Student: The target is a NEAT domain-containing protein from Virgibacillus: MTIINVDEGTYAIKIQAMKKNEDEPSAMASFLSESAIIENQAGSLSLIITLLDAKTITGFQVKNQAGEEINAFDKRLNEEANTRDEVFKIDELTTSLGSRVQYEAVYQGQKIQGDEELRLIFVEESLEKVN

The starting minibinder is: NEEEEEREERRLERELRRVAKQMRALRREYEAYRAQSGGSPEERRRYYKRYKAKHSRLLKRHVELFVELMALRLKRGENSF

Structure prediction before any mutation:
């Protein structure tokens, strides 16, 4: 686990959703934008994750350094696109970030629910400043 | 059998990723259109309706694939997401 240095400003960085305990893509990968946004304003870091199916993905948390699950402090629903941006306050950006997801869908008249852990892998070399 | 189920799971995962990629591309195309200044309000409404129709079809397919994948995982007794 390595700390990614983020200067003042707003950046895009590619993410990969991986299974918690295996080096394989998580099923969550299909529900995330390929990039996350990192905002550093005067040393205060925010992580913005975009969920591509807001109706199916009912909850999302990231873990802090102590392993505690943190909810977004701001959730920005786009009903037309069925997407949701979730904004997290983080102390630092690391290459691997523990996460947790809740989902709900209907299959053949039955509700299918889940509450699963995964990892977000940030691709440091993809960090790119945006305006 | 277990081998067939494993192949089916991998196939569903690949299809799910393919549809997600198509949805992201469609979103980028629409955002590029919106960034251009031009077109009448009527033209912009027609473009949006076409985009929305395509998006709705892809989203429906995406949800169907995801549900199928989760049902297979439950059948196989998998707890890894």
């Amino acid at each position: 686990m390595t700390i990614i240095n983020v200067d003042e400003g707003t950046y895009a960085i590619k993410i990969q959703a991986m299974k918690k305990n295996e080096d394989e893509p998580s099923a969550m990968a299909s529900f995330l934008s390929e990039s996350a946004i990192i905002e550093n304003q005067a040393g205060s870091l925010s992580l913005i994750i975009t969920l591509l199916d807001a109706k199916t993905i009912t909850g999302f948390q990231v873990k802090n350094q102590a392993g505690e699950e943190i909810n977004a402090f701001d959730k920005r629903l786009n009903e037309e696109a069925n997407t949701r941006d979730e904004v997290f306050k983080i102390d630092e950006l690391t290459t691997s970030l523990g996460s947790r997801v809740q989902y709900e869908a209907v299959y053949q008249g039955q509700k299918i629910q889940g509450d699963e852990e995964l990892r977000l892998i940030f691709v440091e070399e993809s960090l790119e400043k945006v305006n | 059998n277990e081998e067939e189920e494993e192949r089916e799971e991998r196939r569903l995962e690949r299809e799910l990723r393919r549809v997600a990629k198509q949805m992201r591309a469609l979103r980028r195309e629409y955002e590029a259109y919106r960034a251009q200044s031009g077109g009448s309000p009527e033209e912009r409404r027609r473009y949006y309706k076409r985009y929305k129709a395509k998006h709705s079809r892809l989203l429906k397919r995406h949800v169907e694939l995801f549900v199928e994948l989760m049902a297979l995982r439950l059948k196989r007794g998998e707890n890894s997401f």

Tutor: Every structure and outcome here is a computed prediction, not a measurement.

Student: What happens to binding if we mutate phenylalanine 66 to valine, leucine 69 to isoleucine and phenylalanine 81 to tyrosine? The binder's Phe66 touches target Phe31, Thr56 and Tyr103, Leu69 grazes target Ala27, and Phe81 lies against a patch including target Met28 and Tyr103.

Tutor: Predicted binding weakens, and no reliable pose emerges. Shrinking Phe66 may cost aromatic packing, but any of the mutations could be responsible. The starting design remains the parent.

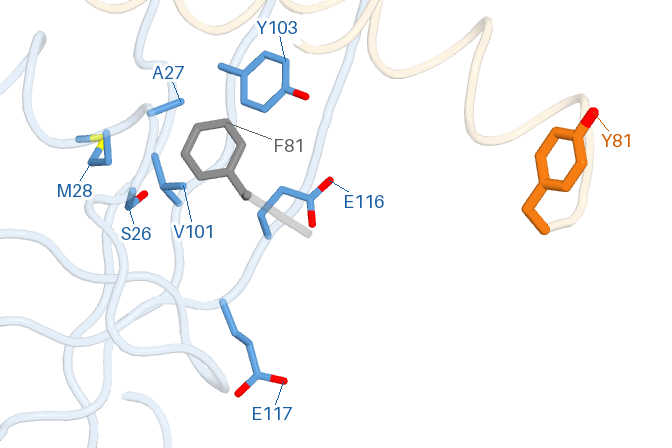
Phenylalanine 81 to tyrosine, overlaid on the parent's pose near target Met28, Tyr103 and Glu116, with the old side chain gray, the new one orange and target residues blue. Dashes in these pictures mark polar contacts in a single prediction; the description keeps to bonds found in a majority of the models.

Student: How would you categorise alanine 20 to glutamate with alanine 71 to glutamate? The alanines touch target Ser30 and Tyr107, respectively.

Tutor: Affinity-reducing, by prediction, so we drop them. The placement becomes uncertain; perhaps a larger, charged side chain fits poorly at one of these close contacts.

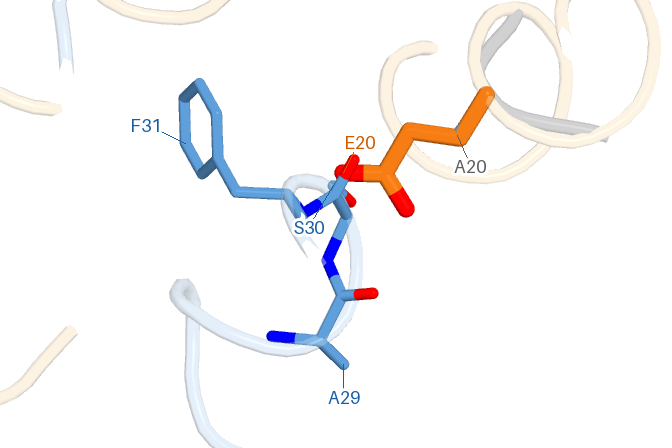
Alanine 20 to glutamate, overlaid on the parent's pose near target Ser30.

Student: Explain what asparagine 1 to serine and arginine 24 to glutamate do. The binder's Asn1 has no lasting contact, while Arg24 touches target Leu52 and salt-bridges target Glu34.

Tutor: They leave predicted binding about unchanged, and the parent stays. Ser1 remains uninvolved. Glu24 hydrogen-bonds to target Ser33, which may offset losing the bridge and facing Glu34's like charge.

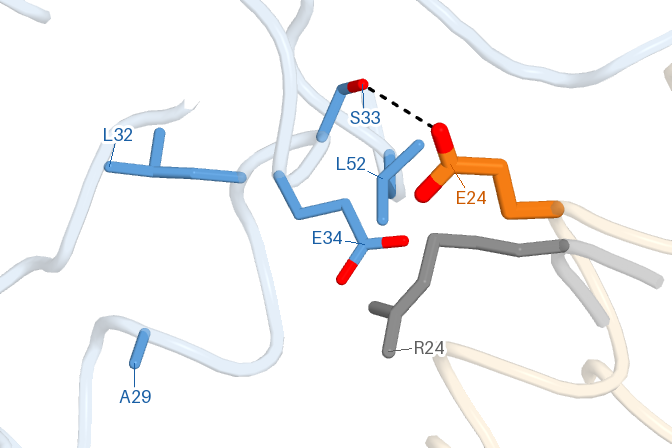
Arginine 24 to glutamate beside target Ser33, Glu34 and Leu52.

Student: Suppose arginine 24 to glutamate comes with histidine 55 to asparagine and methionine 70 to asparagine. The binder's His55 touches target Ala81 and hydrogen-bonds to its backbone; Met70 touches target Tyr103. Stronger or weaker?

Tutor: Much stronger in the prediction, making this the parent. Glu24 again bonds to target Ser33, Asn55 keeps the backbone bond, and Asn70 meets target Ile112. The binder's Arg34 also gains a salt bridge to target Glu80. Since Glu24 brought no gain earlier, the asparagines or the combination probably matter.

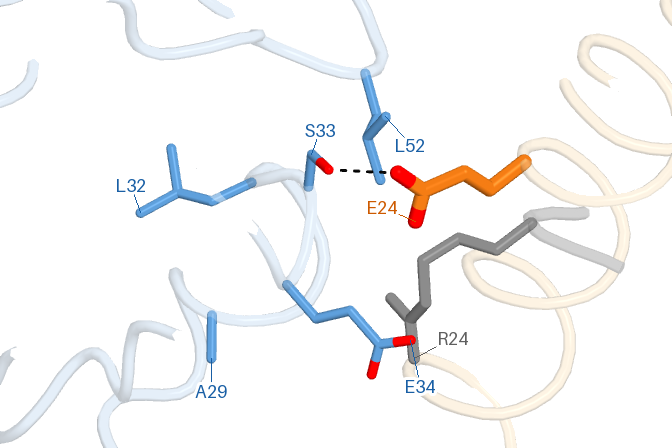
Arginine 24 to glutamate near target Ser33 and Glu34.

Student: The binder's Leu16 rests on target Ser30. Should we expect improvement from leucine 16 to alanine?

Tutor: No, expect a decline, so Leu16 stays. Alanine hardly reaches that serine, suggesting that leucine's length supplies useful packing.

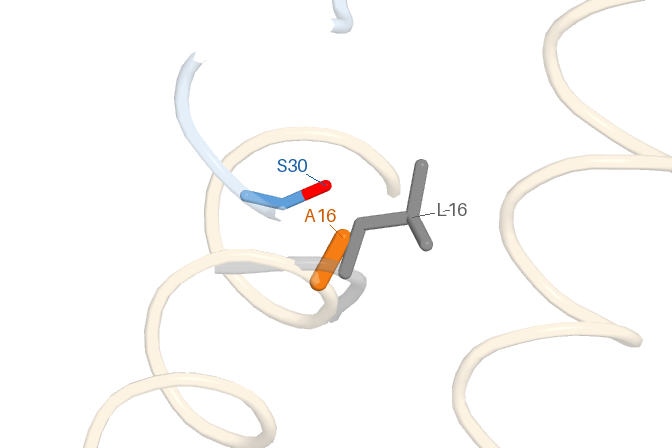
Leucine 16 to alanine opposite target Ser30.

Student: True or false: arginine 27 to glutamine, asparagine 55 to tyrosine and leucine 59 to phenylalanine change binding very little. The binder's Arg27 and Asn55 contact target Ala81, and Leu59 contacts target Asp53 and Asn82.

Tutor: False; predicted binding deteriorates sharply, with no dependable pose, and we discard the variant. Two larger rings may crowd the target's loops, though losing the arginine could also matter.

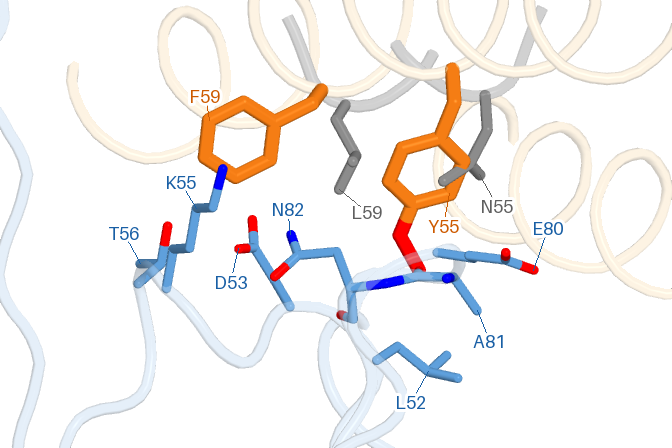
Leucine 59 to phenylalanine and asparagine 55 to tyrosine near target Asp53, Ala81 and Asn82.

Student: What happens with glutamate 24 to alanine alone? That glutamate hydrogen-bonds to target Ser33, close to the negative Glu34.

Tutor: Predicted binding gets much weaker, and the pose is unresolved. We keep Glu24. Its reach and hydrogen bond apparently outweigh any repulsion.

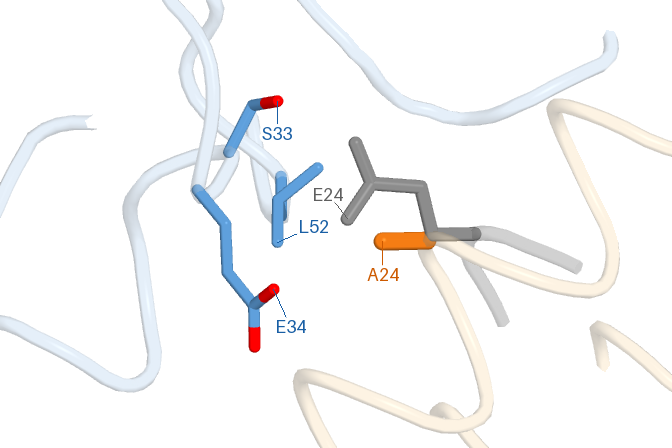
Glutamate 24 to alanine near target Ser33, Glu34 and Leu52.

Student: Categorise glutamate 24 to methionine with asparagine 70 to alanine. The old residues contact target Ser33 and Ile112, respectively.

Tutor: Strongly affinity-reducing in the model, so neither is kept. Met24 only brushes target Ala29 and Leu32, Ala70 only brushes target Tyr103, and the binder's Arg34 loses its salt bridge. Methionine has length but cannot replace the carboxylate's hydrogen bond, which may explain part of the loss.

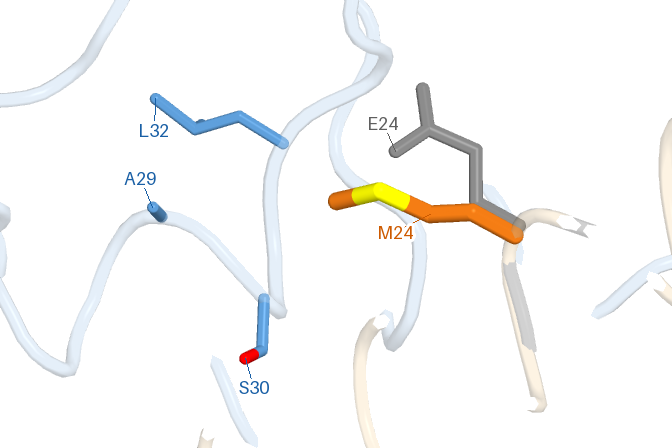
Glutamate 24 to methionine near target Ala29, Ser30 and Leu32, with the parent overlaid on the variant's pose.

Student: Explain the effect of glutamate 24 to asparagine, valine 67 to methionine and phenylalanine 81 to lysine. Besides Glu24's bond to target Ser33, the binder's Val67 touches target Tyr107, Gln110 and Ile112, and Phe81 contacts target Glu116.

Tutor: They greatly impair predicted binding, leaving no trustworthy pose, and the parent stands. Asparagine may be too short to reach Ser33, but its effect cannot be separated from the others.

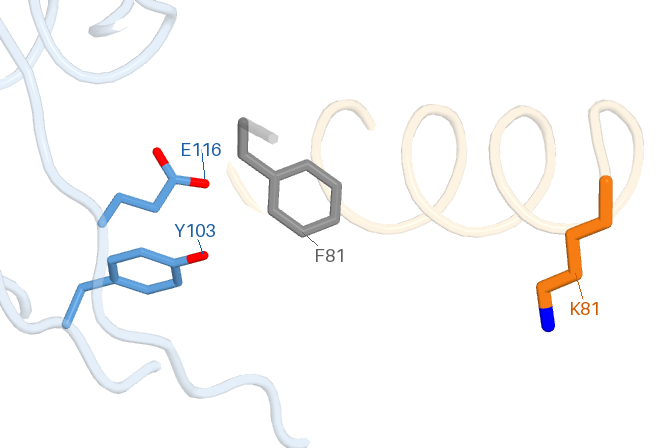
Phenylalanine 81 to lysine, overlaid on the parent's pose near target Tyr103 and Glu116.

Student: Would tyrosine 48 to arginine with serine 80 to aspartate be stronger or weaker? The binder's Tyr48 leans on target Glu80, and Ser80 skims target Lys19 and Glu116.

Tutor: Stronger, as predicted, and it becomes the parent. Arg48 salt-bridges target Glu80, while Asp80 settles against target Lys19, although target Glu22 is near. Better charge matching at either site could be the reason.

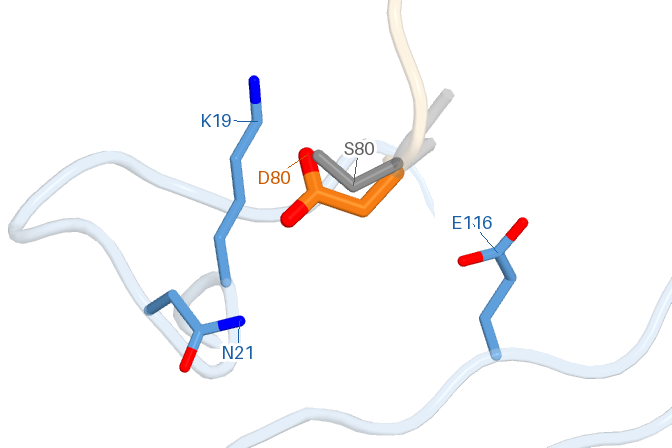
Serine 80 to aspartate near target Lys19, Asn21 and Glu116.

Student: Should we expect improvement from arginine 27 to glutamine, tyrosine 30 to glutamate and histidine 62 to asparagine? The binder's Arg27 touches target Ala81, Tyr30 hydrogen-bonds to target Glu80, and His62 bonds to target Ser30 while touching Phe31.

Tutor: No, expect a steep decline, with no convincing pose, so we keep none. The new glutamate plausibly repels target Glu80, and Asn62 may lose histidine's packing. Both variants containing Gln27 fare badly, but neither isolates it.

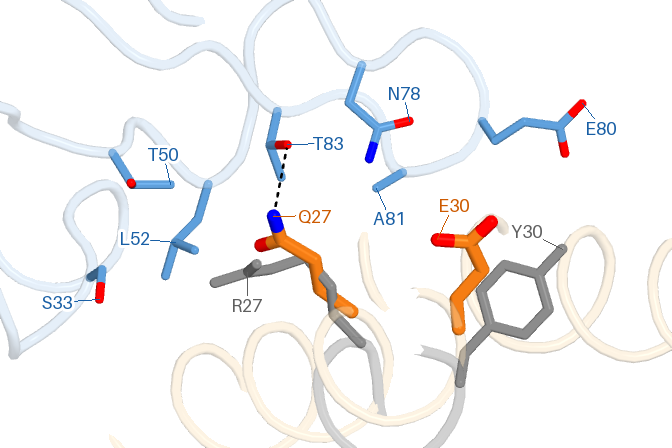
Arginine 27 to glutamine and tyrosine 30 to glutamate near target Glu80 and Ala81.

Student: True or false: tyrosine 51 to phenylalanine changes binding very little. The tyrosine sits against target Ala81.

Tutor: False; predicted binding improves, giving a new parent. Phe51 contacts both target Glu80 and Ala81, perhaps seating better without the hydroxyl. Elsewhere, the binder's Lys21 gains a salt bridge to target Glu34, and Met23 reaches target Leu52.

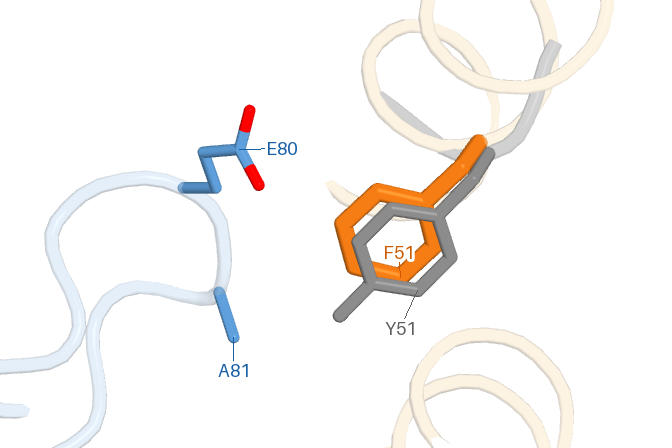
Tyrosine 51 to phenylalanine beside target Glu80 and Ala81.

Student: What happens with lysine 21 to arginine, given that bridge to target Glu34?

Tutor: Nothing really; predicted binding is roughly unchanged, and Lys21 stays. Arginine touches Glu34 without the bridge, so either that bridge contributes little or the retained positive charge suffices.

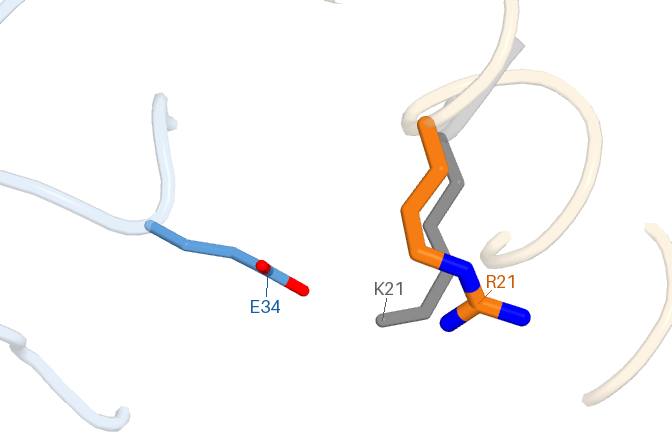
Lysine 21 to arginine beside target Glu34.

Student: Categorise phenylalanine 81 to tyrosine on its own. The binder's Phe81 now touches target Ala27, Met28 and Glu116, and its backbone bonds to target Ser26 and Ala27.

Tutor: Affinity-reducing, the prediction says, so it is dropped. Tyr81 retains only the Glu116 contact, and neighbouring Asp80 leaves target Lys19. The hydroxyl probably suits this partly nonpolar patch poorly and displaces the binder's tail.

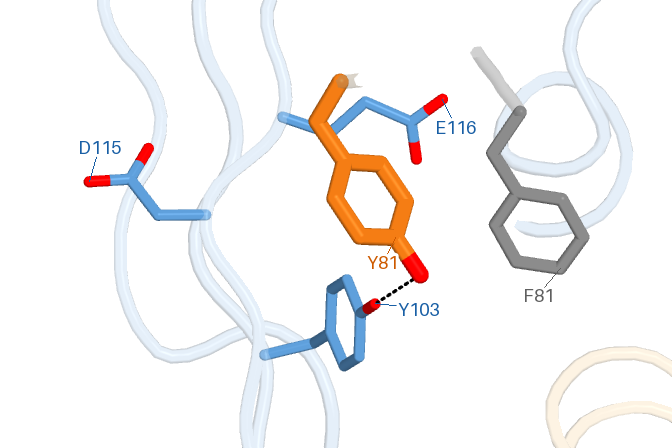
Phenylalanine 81 to tyrosine near target Tyr103, Asp115 and Glu116, with the parent overlaid on the variant's pose.

Student: Explain what glutamate 64 to alanine does. The glutamate touches target Tyr107 and hydrogen-bonds to it.

Tutor: It leaves modelled binding about the same, and we retain Glu64. Alanine still touches the tyrosine, so the hydrogen bond seems dispensable.

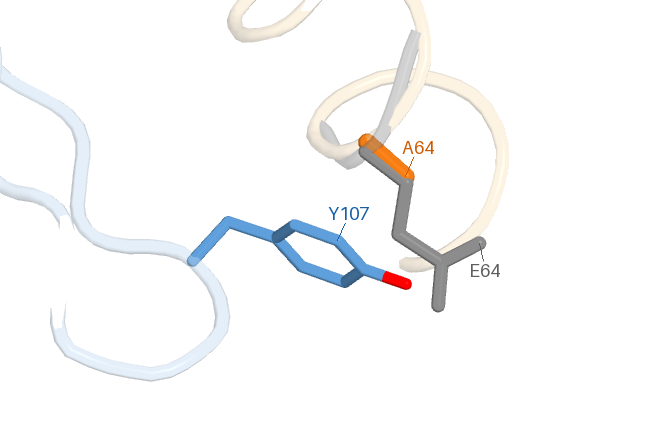
Glutamate 64 to alanine beside target Tyr107.

Student: Stronger or weaker with arginine 34 to lysine, asparagine 70 to valine and phenylalanine 81 to isoleucine? The binder's Arg34 bridges to target Glu80, Asn70 bonds to target Tyr103 and touches Ile112, and Phe81 lies on target Ala27, Met28 and Glu116.

Tutor: Stronger in the prediction, and all three are kept. Lys34 preserves the bridge, and Val70 only grazes target Tyr103. Ile81 packs against that tyrosine and target Glu116, keeping the backbone bond to Ala27. The binder's Phe66 also gains target Ala27, and Glu68 bonds to target Tyr107. Compact nonpolar side chains may let this end settle better, but no single mutation can take the credit.

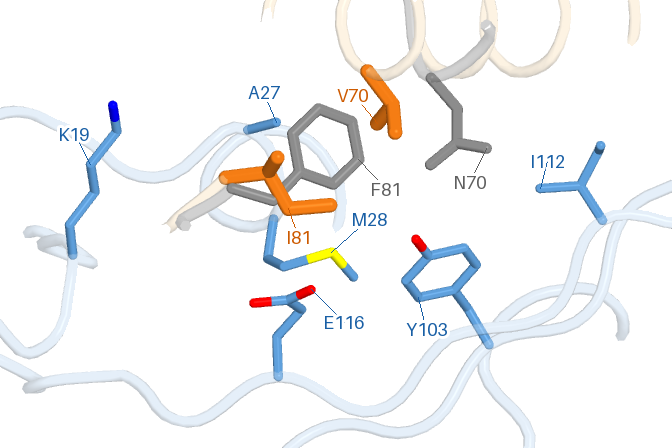
Phenylalanine 81 to isoleucine and asparagine 70 to valine near target Ala27, Tyr103, Ile112 and Glu116.

Student: Which design comes out best overall?

Tutor: That last variant, predicted to bind far better than the starting design: NEEEEEREERRLERELRRVAKQMEALRREYEAYKAQSGGSPEERRRYRKRFKAKNSRLLKRHVELFVELVALRLKRGENDI

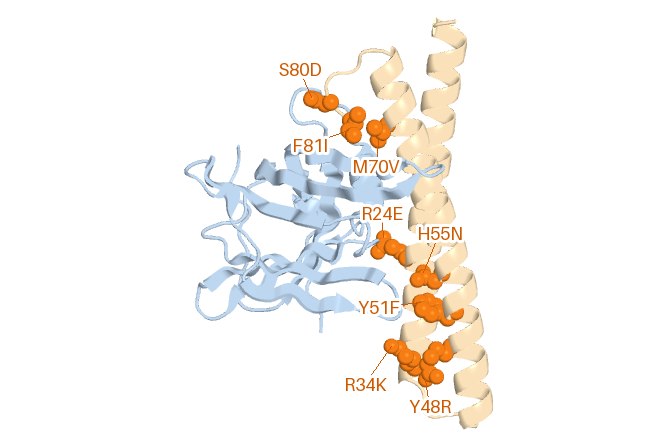
The final complex, with the target pale blue, the binder pale orange and side chains that differ from the start as orange spheres.

Student: So what does this target want from a binder?

Tutor: The predictions favor a long polar side chain at binder position 24: glutamate bonds to target Ser33, and arginine does comparably in the starting design. They favor Leu16's reach toward target Ser30, where the binder's Ala20 and His62 also sit.

Around target Glu80 and Ala81, the favored arrangement has positive charges at binder positions 34 and 48, hydrogen bonds from Tyr30 and Asn55, and phenylalanine rather than tyrosine at 51. Near target Ala27 and Tyr103, it has nonpolar packing from the binder's Phe66 and an isoleucine or phenylalanine at 81. Binder positions 21 and 64 tolerate the substitutions tried.

The predictions argue against alanine at 16 or 24 and tyrosine at 81. Less certainly, since these appear only in combinations, they discourage methionine or asparagine at 24, glutamate at 20, 30 or 71, and larger rings at 55 and 59.